Interviewer: The target is a CpXC domain-containing protein from unclassified Candidatus Riflebacteria.

Target sequence: MSEEHLACSLCSKIPDMLKVELLHSEERLPVEVDKLRCIGGPGNYSSPQIRVCPECGDYFNFIHEHDSEAGMGEGYTDEIISRINPDRVLASLDKARQDTVSGLEYWKKSLSEGYCVEHAKEAIASEQAELASILSEIDRLSEQKK

Starting minibinder: GRNMTKEETIRELHNLAAYFYGANRFYRRQVRQGPRENRVASSIAAMDAKALFLIVEAAIDELKK

Predicted starting complex, target first:
Amino acid sequence: MSEEHLACSLCSKIPDMLKVELLHSEERLPVEVDKLRCIGGPGNYSSPQIRVCPECGDYFNFIHEHDSEAGMGEGYTDEIISRINPDRVLASLDKARQDTVSGLEYWKKSLSEGYCVEHAKEAIASEQAELASILSEIDRLSEQKK
Amino acid sequence: GRNMTKEETIRELHNLAAYFYGANRFYRRQVRQGPRENRVASSIAAMDAKALFLIVEAAIDELKK
Repeated sequence: MSEEHLACSLCSKIPDMLKVELLHSEERLPVEVDKLRCIGGPGNYSSPQIRVCPECGDYFNFIHEHDSEAGMGEGYTDEIISRINPDRVLASLDKARQDTVSGLEYWKKSLSEGYCVEHAKEAIASEQAELASILSEIDRLSEQKK
Repeated sequence: GRNMTKEETIRELHNLAAYFYGANRFYRRQVRQGPRENRVASSIAAMDAKALFLIVEAAIDELKK
């Protein structure tokens, strides 16, 4: 671990990686995870939610996924927090961007074909806001690499 | 009703698919933004909505063959 400012009040409390199971364990992620700023992403195993520490700028993957073989009565619910290697942050943001664009494409098609029109309008606005958040973060990081 | 054409059935299935797609996205947002105690229930609801969306999409594909 490189010597960084260990005075970060949030990141010092969050391990590099922690997985807990919510249905069969009392273990929980540190409350500091809830204080990270949410950038975007659905937060499942295939596309984690990207979060950033507002104090030090470190990026994290957050995953919350329920897996059940019998539906709503059984299974397990994983929560995972993991620090993103700086070299992989842009790739992680691009994945979240791709997922958001796919959502926009779905709703634009639904709107153009007349399916669920009022929901489609609301969904487009929501997806556009999330996309803007992701793109802003990508742009910020791209400027830093100059 | 009982006299739905194939085309009318496909249209209703499209509306149902969009509903489940939206429900999935709504509950995923609740996992991200809602109270901590509701995350498990919201993630189960999201999973169920996605499964139903995929079932409806498969039914549409089958009817169009």

Designer: Every structure here is predicted, and every binding outcome is inferred from those structures rather than measured.

Interviewer: What happens with leucine in place of the binder's Ala18, glutamate in place of Tyr21 and isoleucine in place of Phe53?

Designer: A large predicted loss, with no reliable pose. All three original residues touch the target's Tyr106, and Ala18 and Tyr21 also meet its Trp107. Stripping rings from this aromatic patch and adding a charge may be costly, though the substitutions cannot be separated.

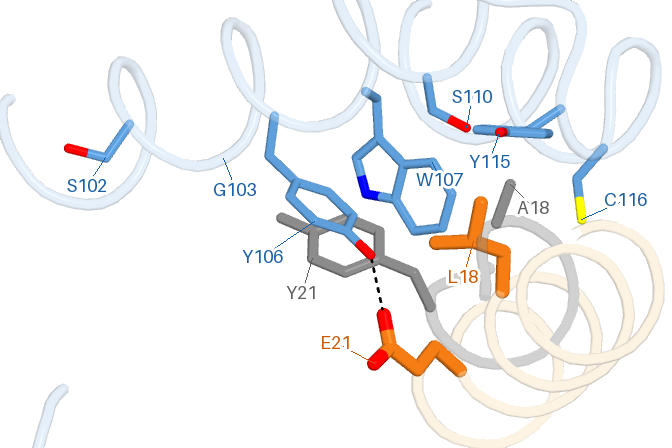
Leucine at 18 and glutamate at 21 near the target's Tyr106 and Trp107, with old side chains gray, new ones orange and target residues blue. These views use one predicted model apiece and draw its polar contacts as dashes; the text counts only contacts that most of the models share.

Interviewer: And tryptophan in place of Tyr21, alone?

Designer: It is predicted to diminish binding, and the model cannot place the mutant confidently. The larger ring may not fit where tyrosine lies against the target's Tyr106 and Trp107.

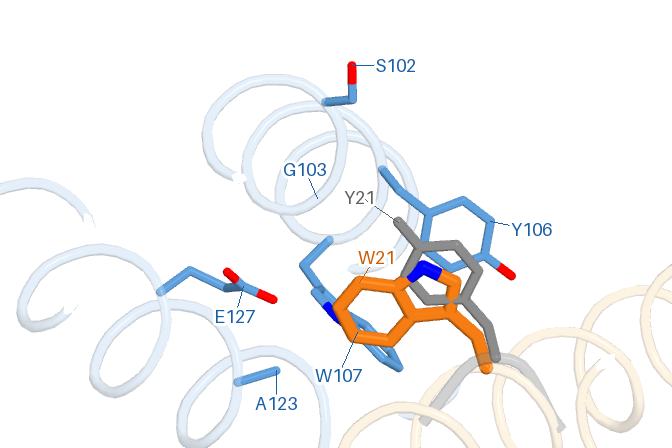
Tryptophan at 21, overlaid on the earlier pose, beside the target's Tyr106 and Trp107.

Interviewer: Aspartate in place of Arg11?

Designer: A large predicted gain, making this mutant the incumbent. Arginine rests against the target's Tyr115; aspartate keeps that contact and adds a hydrogen bond. Either that bond or the removal of a long, positive side chain could help.

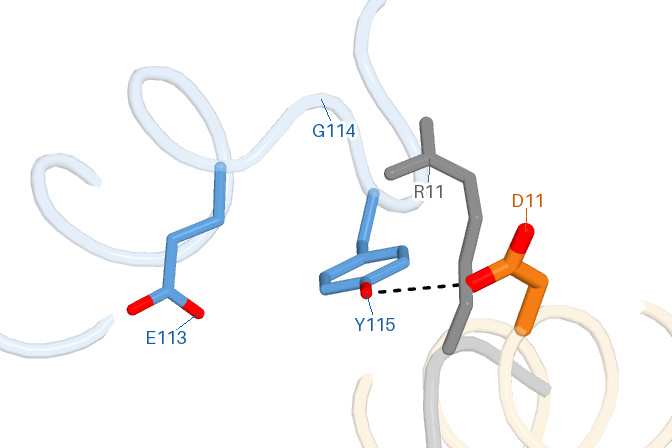
Aspartate at 11 near the target's Glu113, Gly114 and Tyr115.

Interviewer: Leucine in place of Met4?

Designer: It is predicted to be tolerated, with no real change, so methionine stays. Neither side chain makes lasting contact with the target from this loop.

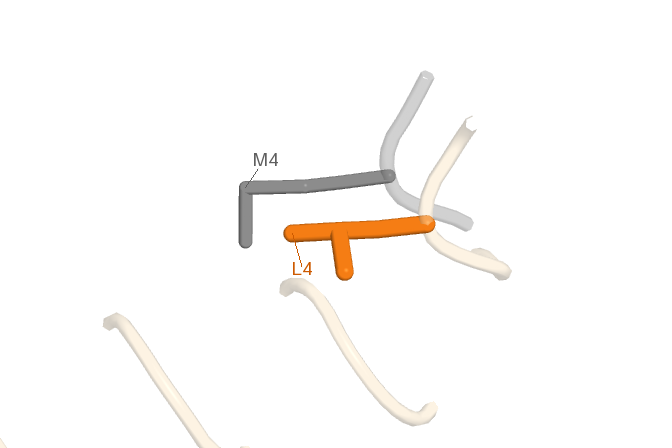
Leucine at 4, with no target residue close enough to draw.

Interviewer: What about phenylalanine in place of Tyr19, alanine in place of Ser43 and leucine in place of Met47?

Designer: That mutant is far less likely to bind, by the model, and has no dependable pose. In the incumbent, Tyr19 grazes the target's Cys116, Ser43 hydrogen-bonds to its His64, and Met47 lies against its His66 and Ser68. Losing the serine hydroxyl is one possible cause.

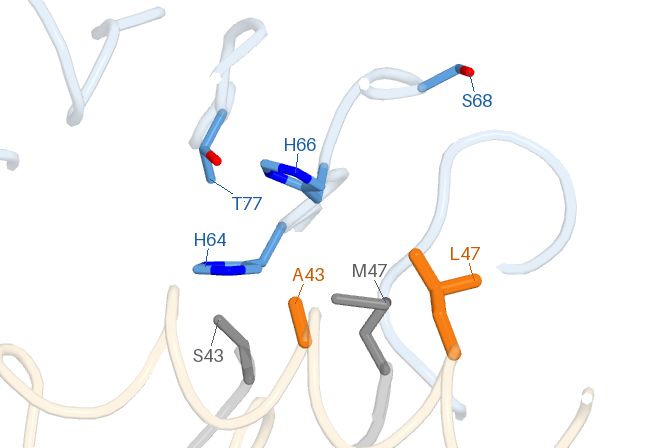
Alanine at 43 and leucine at 47 near the target's His64, His66 and Ser68.

Interviewer: Proline in place of Ala18, with lysine in place of Ala51?

Designer: The pair is predicted to be advantageous and is carried forward. Alanine at 18 touches the target's Trp107 and Cys116, and proline also packs against its Tyr106. Proline often strains helices, but its compact ring may suit these aromatics. Lysine hydrogen-bonds to the target's Ser68, which alanine cannot reach. Either could be responsible.

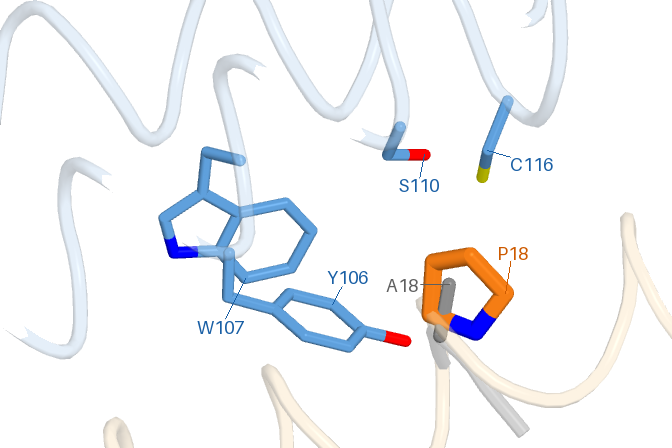
Proline at 18 among the target's Tyr106, Trp107 and Cys116.

Interviewer: Alanine in place of Gly22, arginine in place of Met47 and asparagine in place of Phe53?

Designer: Together they are predicted to be severely damaging, leaving no trustworthy pose. Gly22 skims the target's Trp107 and His119, so room there may be scarce. The other two put polar groups where nonpolar side chains meet the target's His66 and Tyr106.

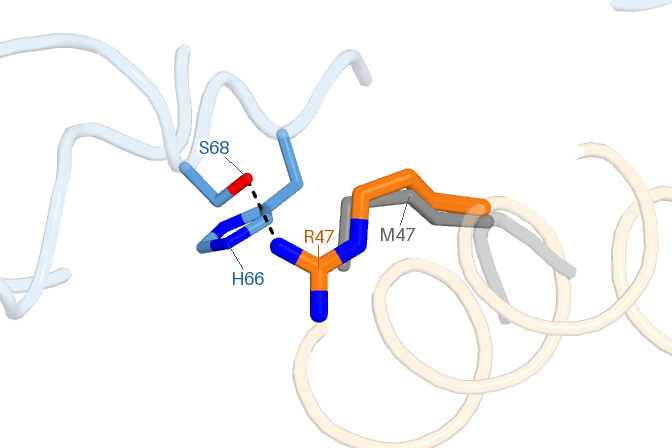
Arginine at 47 beside the target's His66 and Ser68.

Interviewer: Suppose arginine returns in place of Asp11, and alanine in place of Pro18?

Designer: This is predicted to diminish binding sharply. Arg11 trades the hydrogen bond to the target's Tyr115 for one to its Gly114 backbone. Ala18 makes a backbone hydrogen bond to the target's Tyr106 but lacks proline's packing there. Lys51 remains, so it evidently cannot sustain the earlier gains alone.

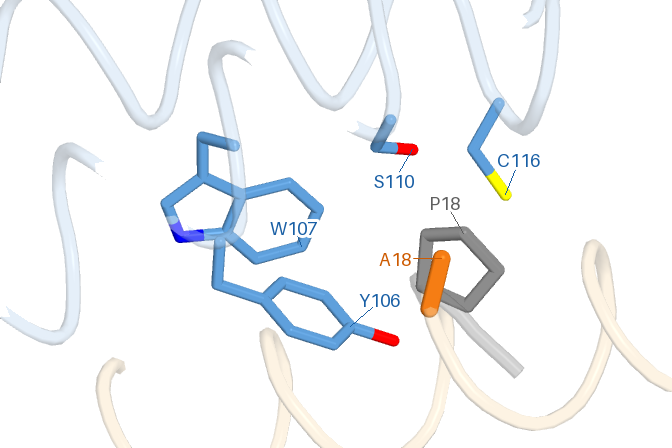
Alanine at 18 near the target's Tyr106, Trp107 and Cys116.

Interviewer: Phenylalanine in place of Tyr21, glutamate in place of Arg32 and glutamine in place of Arg39?

Designer: The predicted loss is large. Phenylalanine keeps tyrosine's packing, but salt bridges vanish from position 32 to the target's Glu130, and from 39 to its Asp34 and Glu79. The pose shifts, and the binder's Arg28 loses its hydrogen bonds to the target's backbone. These acidic partners probably favor positive charge.

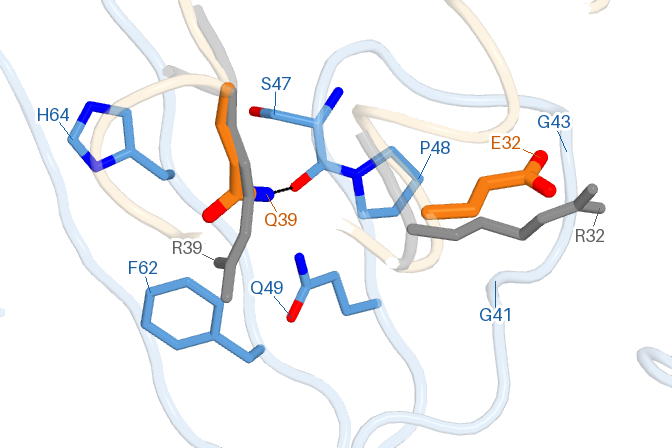
Glutamate at 32 and glutamine at 39, with the old binder overlaid on the new pose, near the target's Gly41, Ser47 and His64.

Interviewer: Methionine in place of Tyr21, asparagine in place of Arg36 and glutamate in place of Lys51?

Designer: By the model, binding becomes much less likely. Methionine still meets the target's Tyr106 and Trp107 but misses its Gly103. Asparagine loses hold of the target, giving up arginine's salt bridge to Asp34 and backbone bonds to Leu29 and Pro30. Glutamate keeps the bond to the target's Ser68. No single cause is isolated.

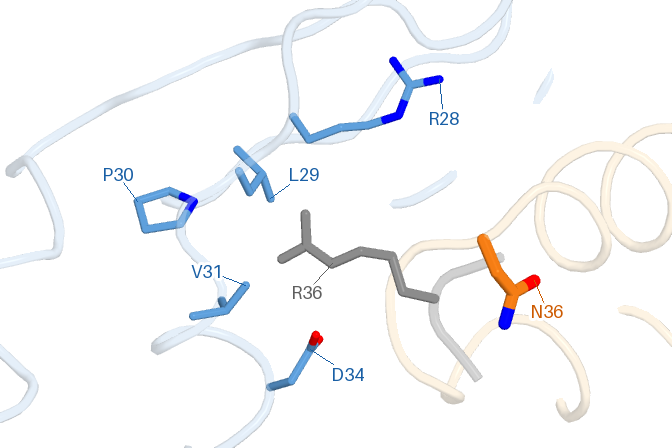
Asparagine at 36 near the target's Leu29, Pro30 and Asp34.

Interviewer: Tryptophan in place of Tyr21, phenylalanine in place of Gly22 and arginine in place of Ser43?

Designer: They are predicted to be highly damaging, and no convincing pose emerges. Each adds bulk, near the target's Trp107 or His64, so crowding is plausible. Tryptophan at 21 is already unfavorable alone.

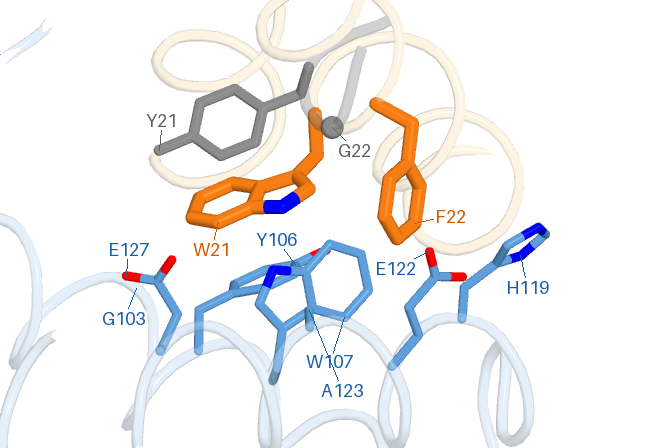
Tryptophan at 21 and phenylalanine at 22 near the target's Tyr106, Trp107 and His119.

Interviewer: Lysine in place of Arg25?

Designer: That brings a large predicted loss. Arginine bridges the target's Asp99 and Glu127, whereas lysine only brushes Glu127. The charge is unchanged, so arginine's reach and broad, forked tip probably matter.

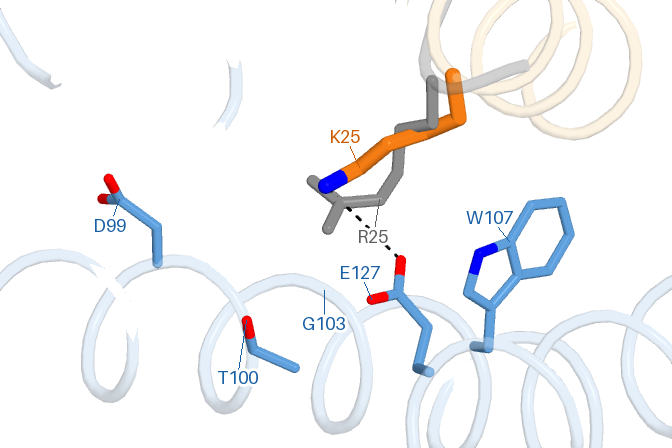
Lysine at 25 near the target's Asp99 and Glu127.

Interviewer: Leucine in place of the binder's Val31, tryptophan in place of Arg36 and leucine in place of Ile55?

Designer: This combination is predicted to boost binding and becomes the incumbent. Leu31 keeps valine's contact with the target's His64 and adds a backbone hydrogen bond to its Arg51. Trp36 gives up the salt bridge to the target's Asp34 and lies against its Arg28, and aromatic rings often suit arginine. Position 55 stays clear of the target. The credit cannot be divided.

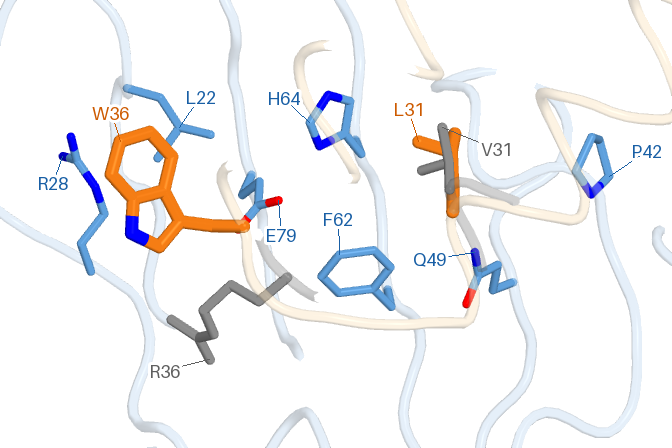
Tryptophan at 36 and leucine at 31 near the target's Arg28 and His64.

Interviewer: Leucine in place of Met47, by itself?

Designer: The prediction is essentially unchanged, and methionine is kept. Leucine makes only glancing contact with the target's His66 and Ser68, so close packing there seems dispensable. That points to the substitutions at 19 or 43 in the earlier triple mutant, although the background differs.

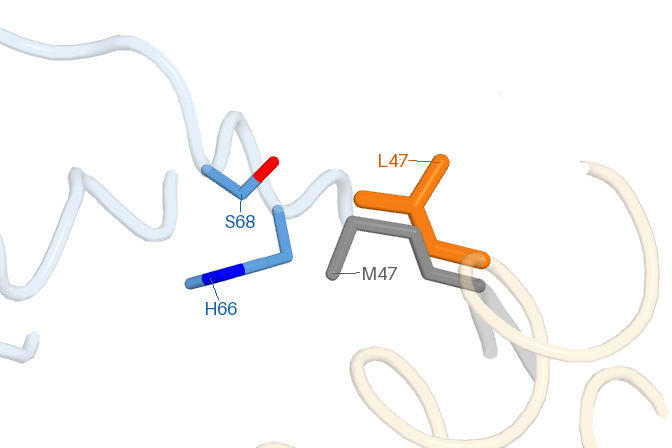
Leucine at 47 beside the target's His66 and Ser68.

Interviewer: Phenylalanine in place of Tyr21, with isoleucine in place of Arg39?

Designer: Binding is predicted to diminish greatly. Phenylalanine again preserves the packing, while isoleucine loses the salt bridges to the target's Asp34 and Glu79 and scarcely reaches its His64. That implicates Arg39, but both mutants replacing it also lack the Tyr21 hydroxyl.

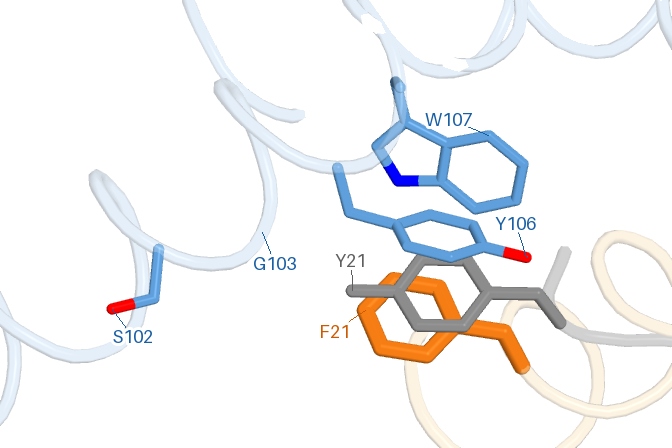
Phenylalanine at 21 among the target's Gly103, Tyr106 and Trp107.

Interviewer: Tryptophan in place of Asp11?

Designer: It is predicted to be tolerated, about level with the incumbent, so aspartate stays. Tryptophan packs against the target's Tyr115 without the hydrogen bond. Packing may compensate, or the earlier gain may come mainly from removing arginine; the contacts don't settle which.

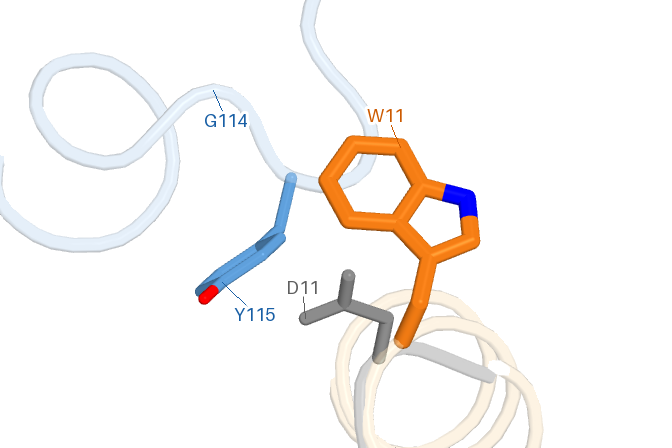
Tryptophan at 11 near the target's Gly114 and Tyr115.

Interviewer: Which design is best overall?

Designer: The one carrying Asp11, Pro18, Leu31, Trp36, Lys51 and Leu55. Its modelled interface is confident, and it is far more likely to bind than the start, by the model.

Final sequence: GRNMTKEETIDELHNLAPYFYGANRFYRRQLRQGPWENRVASSIAAMDAKKLFLLVEAAIDELKK

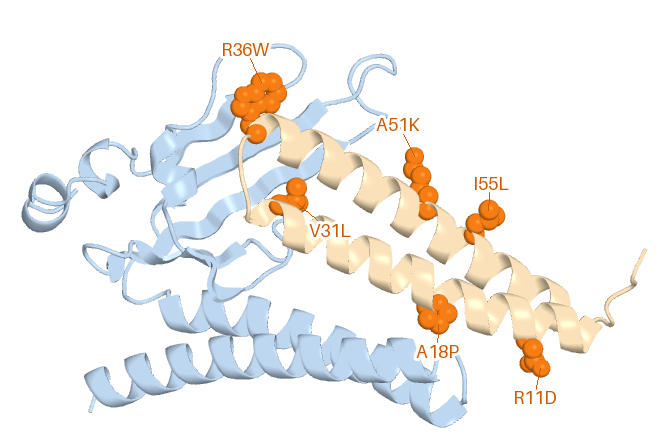
The final complex, with the target pale blue, the binder pale orange and side chains that differ from the start as orange spheres.

Interviewer: What does this target want from a binder?

Designer: The predictions favor close packing on the target's Tyr106 and Trp107, supplied by the binder's Pro18, Tyr21 and Phe53, with Gly22 left small. At binder position 11, aspartate or tryptophan suits the target's Tyr115.

They also favor arginines facing the target's acids: most clearly at 25, for Asp99 and Glu127, and probably at 32, for Glu130, and 39, for Asp34 and Glu79. The binder's Arg28 and Ser43 supply hydrogen bonds around the target's His64. Leu31, Trp36 and Lys51 are favored only as parts of combinations, while position 47 accepts methionine or leucine.

They disfavor arginine at 11, tryptophan at 21 and lysine at 25, and, less certainly, added bulk at 22 or 43 and loss of positive charge at 32 or 39.